# Binding a TPM domain protein from Aquimarina

The surface of this TPM domain-containing protein from Aquimarina mixes greasy side chains, charged groups and exposed backbone. A binder has to cover the nonpolar parts without stranding polar groups that water would otherwise satisfy. All structures and outcomes here were computed, not measured, so real binding may differ.

Target: MTEYNSKSVECQNLDFGKIIESKFVYDYESILSIRERKNLEETISKFRHDTGNEILIVTTHSIGRFPDFRSYAMSLGDIYSQEVKNDNIIIIVISKILKKVEITTSDKSKETLTDDFCKIVIYESFLPEFKKGNFYNGIEKGLAEIITKWK

Starting binder: NRKIIKLALEFAMLVKNFDEETKKIFIKKAKELGFTEEEAKEYWKRLIKGAYAYETGGKFKAISPN

In silico complex, binder last:
Amino acid sequence: MTEYNSKSVECQNLDFGKIIESKFVYDYESILSIRERKNLEETISKFRHDTGNEILIVTTHSIGRFPDFRSYAMSLGDIYSQEVKNDNIIIIVISKILKKVEITTSDKSKETLTDDFCKIVIYESFLPEFKKGNFYNGIEKGLAEIITKWK
Amino acid sequence: NRKIIKLALEFAMLVKNFDEETKKIFIKKAKELGFTEEEAKEYWKRLIKGAYAYETGGKFKAISPN
């Protein structure tokens, strides 16, 4: 028995009331401890308060029907910027199981967080730690670089 | 305060087809979160843009490893 027809039913049964106090860090792969997630939430919240700049972190095992990770991340950026009424945003999407990481910038945030800078964060902060299974350390390290640059 | 990004993330993970029935469920859930039907429809449109590879005009750019 396949689940293809049951996906519409599963969508109806989604329990949105069990999603706990996430504003900036949506760790759907459970690669962060509760303490690690809260630490990142506090860091991102403080940065937003101080600068008005928004950072969203998502970990996911699936991009569903999206054709590629780029389209997935760009769609999330479009939705998030509309929700927060602010184009000074970036979105960091990580998939442990798909072995993917992306930084999605807007026209505004890329003025400071350039393509070259984002590649440095990915190659020097994220990937070395992620390859060791140290997701929090990589995220924390890269986030510190982003925060320093984007003040 | 509004949680539409959370709804979008969960739909993207769990839904195999972005069809009319799925749209109705999205709108219903968004209204339960406090959005108007118009707001929910607009967010649905933004969600499916990426799923169907619609051109967005380049407002966002994704950076990944080479």
């Amino acid at each position: 028995m396949t689940e293809y027809n049951s996906k519409s039913v599963e969508c109806q049964n989604l329990d949105f009331g069990k999603i706990i106090e996430s504003k900036f860090v949506y760790d759907y792969e459970s690669i962060l401890s509760i303490r690690e997630r809260k630490n990142l939430e506090e860091t991102i919240s403080k940065f937003r308060h101080d600068t008005g700049n928004e950072i969203l972190i998502v970990t996911t095992h699936s991009i569903g029907r999206f054709p590629d990770f780029r389209s997935y991340a760009m769609s999330l950026g479009d939705i998030y910027s509309q929700e927060v009424k602010n184009d000074n945003i970036i979105i960091i999407v990580i998939s442990k199981i798909l072995k993917k990481v992306e930084i999605t910038t807007s026209d505004k945030s890329k003025e400071t967080l350039t393509d070259d800078f984002c590649k440095i964060v990915i190659y020097e902060s994220f990937l070395p730690e992620f390859k060791k299974g140290n997701f929090y350390n990589g995220i924390e390290k890269g986030l510190a670089e982003i925060i320093t640059k984007w003040k | 305060n509004r949680k539409i990004i959370k709804l979008a993330l969960e739909f993207a993970m769990l839904v195999k087809n972005f069809d009319e029935e799925t749209k109705k469920i999205f709108i219903k859930k968004a209204k339960e979160l406090g959005f108007t039907e118009e707001e929910a429809k607009e967010y649905w449109k933004r969600l499916i843009k990426g799923a169907y590879a619609y051109e967005t005009g380049g407002k966002f750019k994704a950076i990944s490893p080479n």

This 66-residue minibinder, the first incumbent, met the target with its first helix, its third helix and a strand near its C-terminus. Each design made swaps in the incumbent binder and was compared with it.

## 1. Positions 14 and 63

Leu14 to Arg with Ile63 to Val ranked far higher and became the incumbent. Arg14 gave up packing against the target's own Leu14, while Val63 kept isoleucine's backbone pairing with target Ile103 and its packing partners. The binder shifted, gaining backbone hydrogen bonds to target Gly64 and Arg65. That reseating may explain the gain, but neither swap was tested alone.

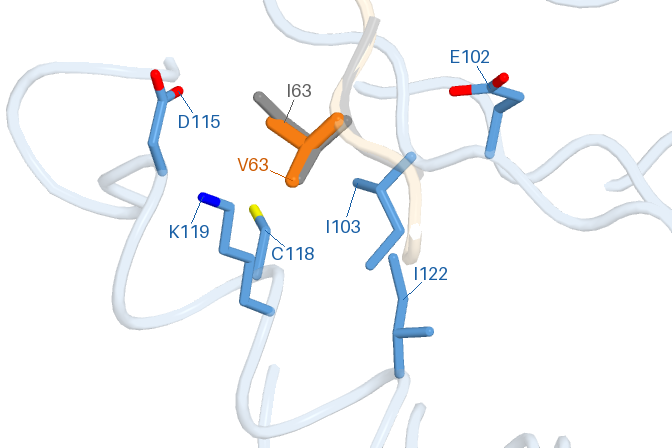
Ile63 to Val near target Ile103, Asp115, Cys118 and Lys119, with the old side chain gray, the new one orange and target residues blue. Each close-up shows one of several predicted models, with close polar atoms joined by dashes; only those that persist from model to model count as bonds in the text.

## 2. Positions 8 and 46

Ala8 to Asp with Arg46 to Lys ranked far lower, and no reliable binding mode emerged. Ala8 had grazed target Ile79, an awkward neighbor for a carboxylate. Arg46 had formed a salt bridge with target Glu83, which the shorter lysine might reproduce poorly.

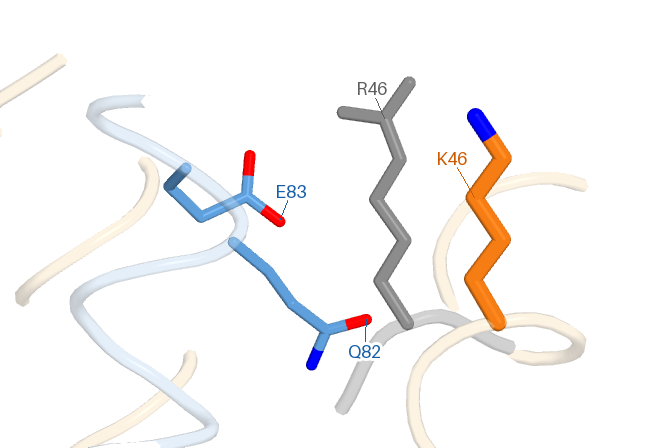
Arg46 to Lys, overlaid on the earlier pose, beside target Gln82 and Glu83.

## 3. Positions 17 and 60

Asn17 to Glu and Phe60 to Ala together ranked far lower. Glu17 gained a salt bridge to target Arg65, but the binder moved and Ala60 had no lasting contact. Phe60 had nestled among target Gly77, Ile89 and Thr104 to Ser106, a space a methyl group probably could not fill.

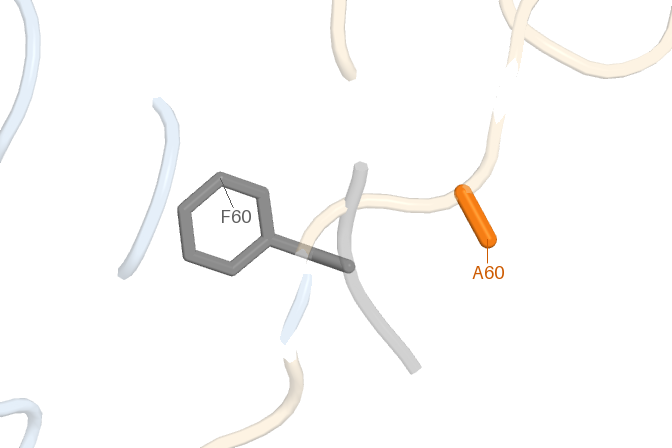
Phe60 to Ala, with the old binder overlaid on the new pose and no target residue near enough to draw.

## 4. Positions 53 and 62

The next design, Ala53 to Ser with Ala62 to Ser, ranked higher and took over as incumbent. The alanines had rested against target Asp78 and Glu102, respectively, and each serine added a hydrogen bond to its acidic neighbor. Hydroxyls plausibly suited these carboxylates while adding little bulk.

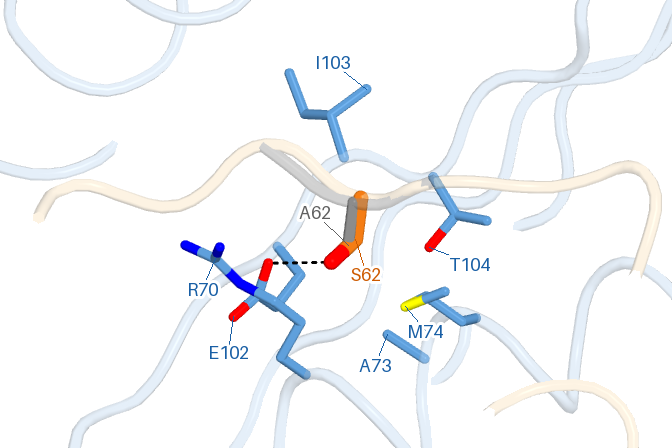
Ala62 to Ser near target Arg70, Glu102 and Thr104.

## 5. Positions 14 and 17

Arg14 to Trp with Asn17 to Trp ranked lower. Position 14 traded target Leu14, which the arginine had come to touch, for target His61 and Ser62. Position 17 went from brushing target Arg65 to brushing target Tyr4. The large rings may have remained too exposed to help.

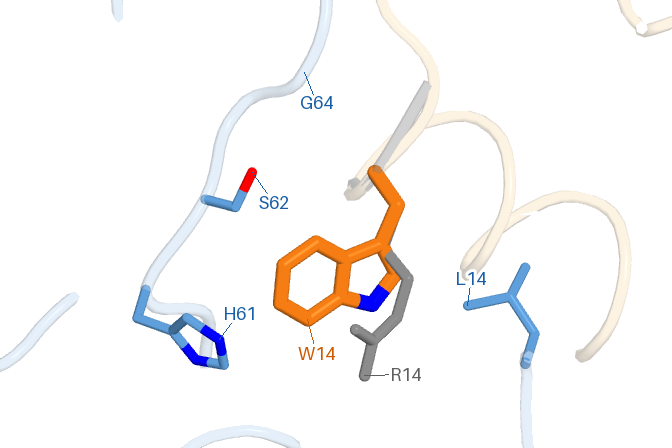
Arg14 to Trp near target Leu14, His61 and Ser62.

## 6. Positions 2 and 50

A far lower rank followed Arg2 to Glu with Gly50 to Asn. Glu2 formed a salt bridge with target Lys23 but lost arginine's hydrogen bonds to that residue's backbone and to target Tyr80. Asn50 pressed against target Asp78 and Ile79, and glycine's backbone bond to target Ser75 disappeared, perhaps through crowding.

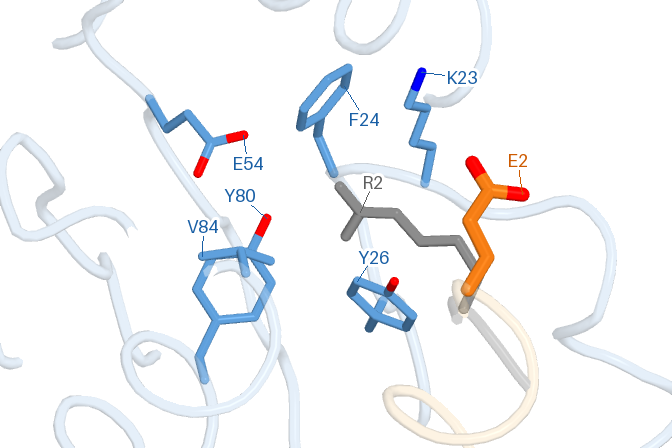
Arg2 to Glu near target Lys23, Glu54 and Tyr80.

## 7. Positions 9 and 47

Leu9 to Phe with Leu47 to Phe ranked higher, and both swaps were carried forward. Leu9 had packed against target Tyr26 and Tyr28; the ring also reached target Leu56, Val58, Leu76, Ile79 and Tyr80. Position 47 stayed on target Ile79. Better filling of the hydrophobic pocket at position 9 was the likelier cause, though it was not isolated.

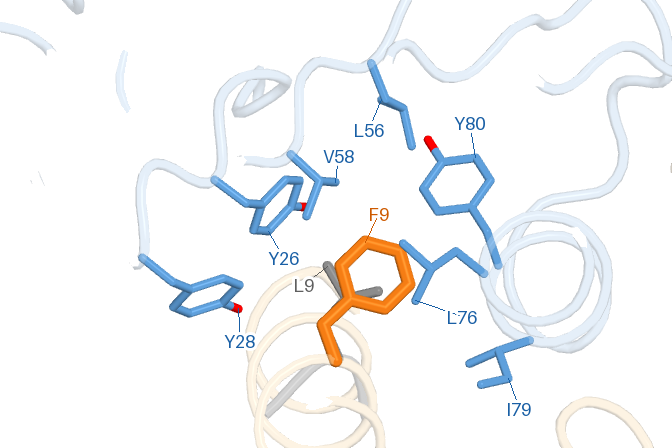
Leu9 to Phe among target Tyr26, Tyr28, Leu56, Val58, Leu76, Ile79 and Tyr80.

## 8. Positions 5 and 10

With Ile5 to Leu and Glu10 to Val, the design ranked lower. Val10 kept glutamate's contact with target Tyr28 and added target Leu14 and Phe16. However, Leu5 lost target Tyr26 and binder Phe9 lost target Val58, suggesting a less snug first helix.

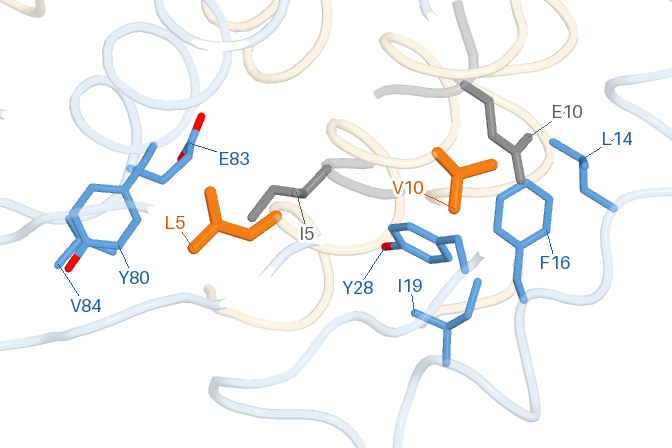
Ile5 to Leu and Glu10 to Val near target Leu14, Phe16, Tyr28, Tyr80 and Glu83.

## 9. Positions 60 and 61

Phe60 to Leu plus Lys61 to Met ranked far lower, leaving the binder's placement uncertain. Lys61 had paired with target Thr105 through its backbone, which methionine could also do. Suspicion therefore fell on the missing aromatic ring, as in design 3.

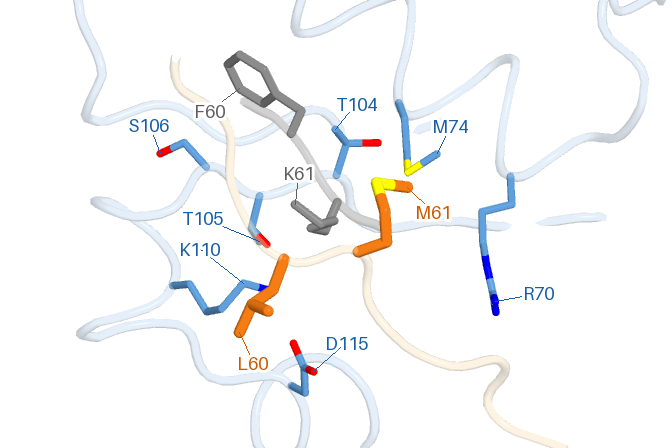
Phe60 to Leu and Lys61 to Met, overlaid on the earlier pose, near target Thr104, Thr105, Ser106 and Asp115.

## 10. Positions 54 and 63

Combining Tyr54 to Trp with Val63 to Tyr gave a far lower rank. Trp54 still lay against target Phe66, Pro67 and Ser71 but lost tyrosine's hydrogen bond to target Arg65. Tyr63 kept valine's contacts and added target Ile122. The lost bond or the extra bulk may have mattered, but these contacts hardly explained so large a drop.

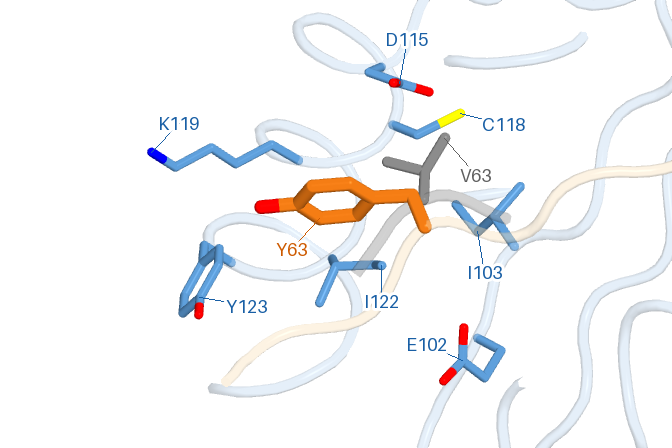
Val63 to Tyr near target Ile103, Cys118, Lys119 and Ile122.

## 11. Positions 12 and 63

Ala12 to Ile with Val63 to Leu ranked far lower. Ile12 packed against target Phe66, Tyr72 and Leu76, which alanine had only skimmed. Leu63 lost both target Lys119 and the backbone pairing with target Ile103. Valine and isoleucine had held that pairing, and their beta branching favors strands, although tyrosine had held it too.

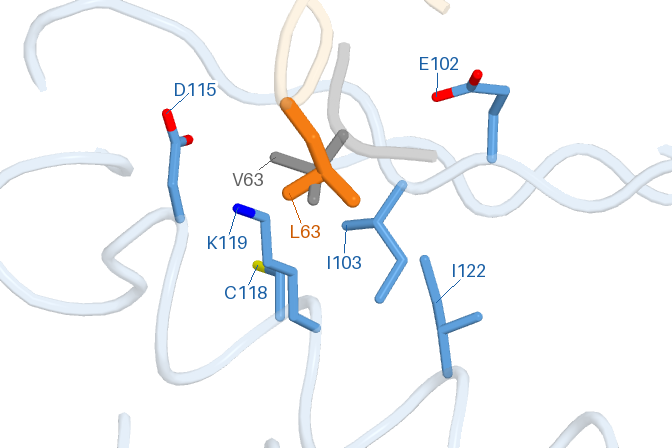
Val63 to Leu near target Ile103, Asp115, Cys118 and Lys119.

## 12. Positions 2 and 5

The pairing of Arg2 to Asp with Ile5 to Tyr ranked far lower. Arg2 had by then formed a salt bridge with target Glu54, whereas Asp2, possibly repelled, found no stable partner. Tyr5 replaced packing on target Tyr26 with a hydrogen bond, and binder Phe9 again lost target Val58.

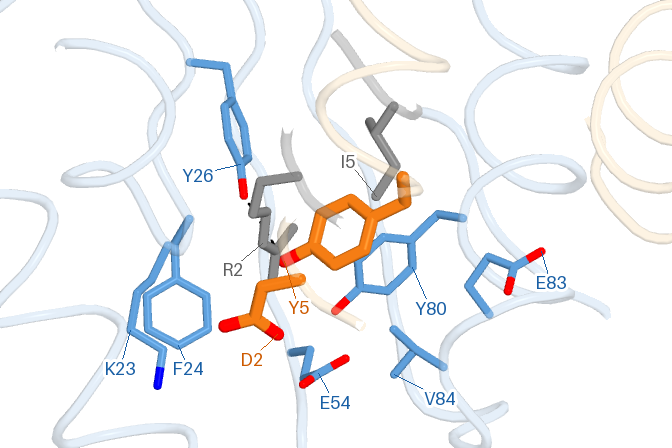
Ile5 to Tyr and Arg2 to Asp near target Tyr26, Glu54, Tyr80 and Glu83.

## 13. Positions 62 and 63

Ser62 to Leu with Val63 to Asp ranked far lower. The binder shifted, and neither position kept a lasting contact. Leucine could not replace serine's hydrogen bond to target Glu102, and aspartate was probably unwelcome where valine had sat beside target Asp115.

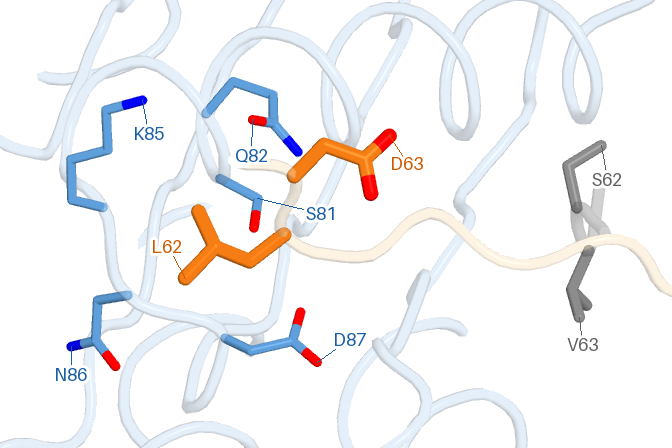
Ser62 to Leu and Val63 to Asp, with the old binder overlaid on the new pose, near target Ser81, Gln82, Lys85, Asn86 and Asp87.

## 14. Positions 2 and 52

Arg2 to Asn with Tyr52 to Lys ranked about level with the incumbent, which was retained. Asn2 exchanged arginine's partners for hydrogen bonds to target Tyr26 and the backbone of target Ser22. Lys52 lost tyrosine's packing on target Arg65. Neither that packing nor the Arg2 salt bridge appeared essential.

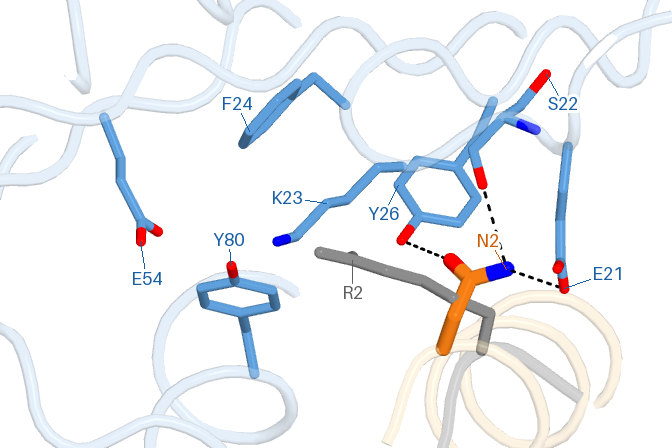
Arg2 to Asn near target Ser22, Tyr26, Glu54 and Tyr80.

## 15. Positions 12 and 59

Ala12 to Leu alongside Lys59 to Glu ranked lower. Leu12 packed more fully than alanine on target Phe66, Tyr72, Leu76 and Ile79, but binder Phe9 lost target Val58 and Ile79. Glu59 replaced a salt bridge to target Asp87 with negative charge close to target Asp87 and Asp107. Crowding and repulsion were both plausible causes.

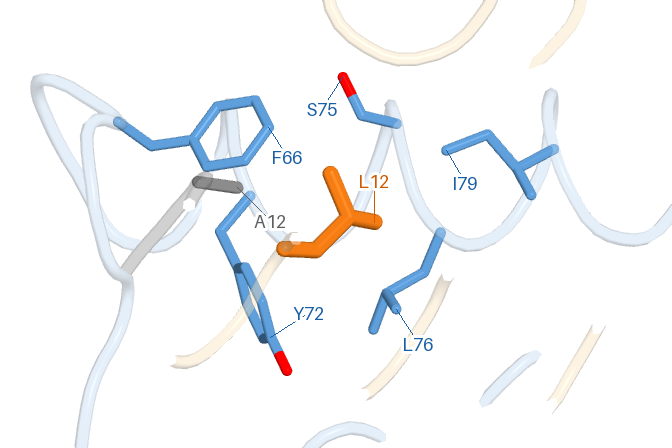
Ala12 to Leu among target Phe66, Tyr72, Leu76 and Ile79.

## 16. Positions 13 and 65

Met13 to Asn with Pro65 to Tyr ranked far lower and yielded no dependable complex. Met13 had lain against target Tyr28, Thr60 and His61, and Pro65 against target Val101, Ile122, Tyr123 and Leu127. Asparagine may have been too short and polar, or tyrosine too large.

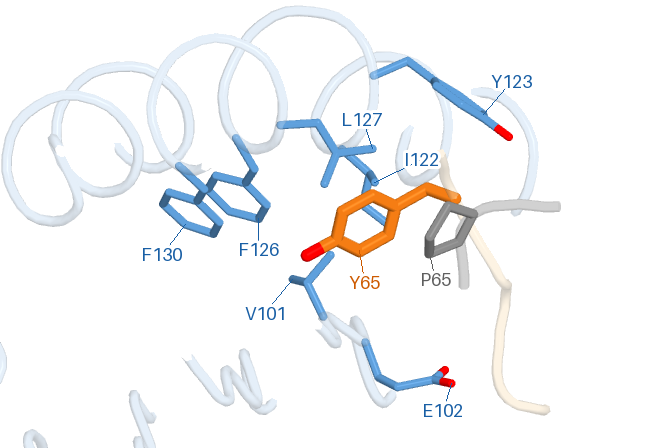
Pro65 to Tyr, overlaid on the earlier pose, near target Val101, Ile122, Tyr123 and Leu127.

## 17. Positions 9 and 54

Phe9 to Lys with Tyr54 to Trp ranked far lower, and the binder could not be placed with confidence. Trp54 had still allowed a defined pose in design 10, so the likelier cause was putting a charge into the hydrophobic pocket that Phe9 had filled.

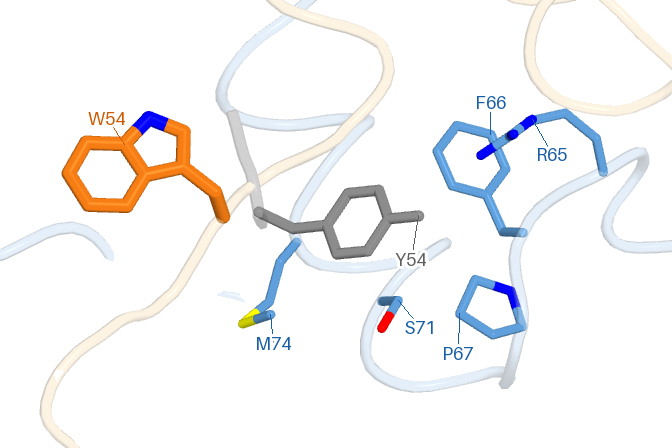
Tyr54 to Trp, overlaid on the earlier pose, near target Arg65, Phe66, Pro67 and Ser71.

## The resulting binder

Design 7 was the best overall, combining the swaps of designs 1, 4 and 7. It ranked far higher than the start, with a confidently predicted interface.

Final binder: NRKIIKLAFEFAMRVKNFDEETKKIFIKKAKELGFTEEEAKEYWKRFIKGAYSYETGGKFKSVSPN

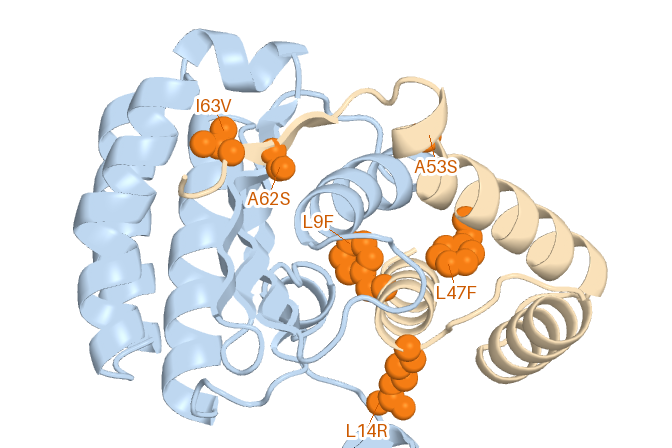
The final complex, with the target pale blue, the binder pale orange and side chains that differ from the start as orange spheres.

## What the predictions favor

Because swaps came in pairs, preferences at single positions remain inferences. The predictions favor two aromatic anchors on the binder: Phe9 in the pocket lined by target Tyr26, Tyr28 and Leu76, and Phe60 between target Gly77, Ile89 and Thr104 to Ser106. Binder Ile5, Met13 and Pro65 supply further nonpolar packing, while compact Val63 suits the strand pairing with target Ile103.

Around these, the predictions favor small hydroxyls at binder positions 53 and 62, Tyr54 beside target Arg65, and the basic Arg46 and Lys59 facing target Glu83 and Asp87. Binder position 2 appears to accept arginine or asparagine.

They disfavor shrinking or charging the anchors, adding bulk at binder positions 12 and 50, and placing acids at binder positions 2, 8, 59 or 63.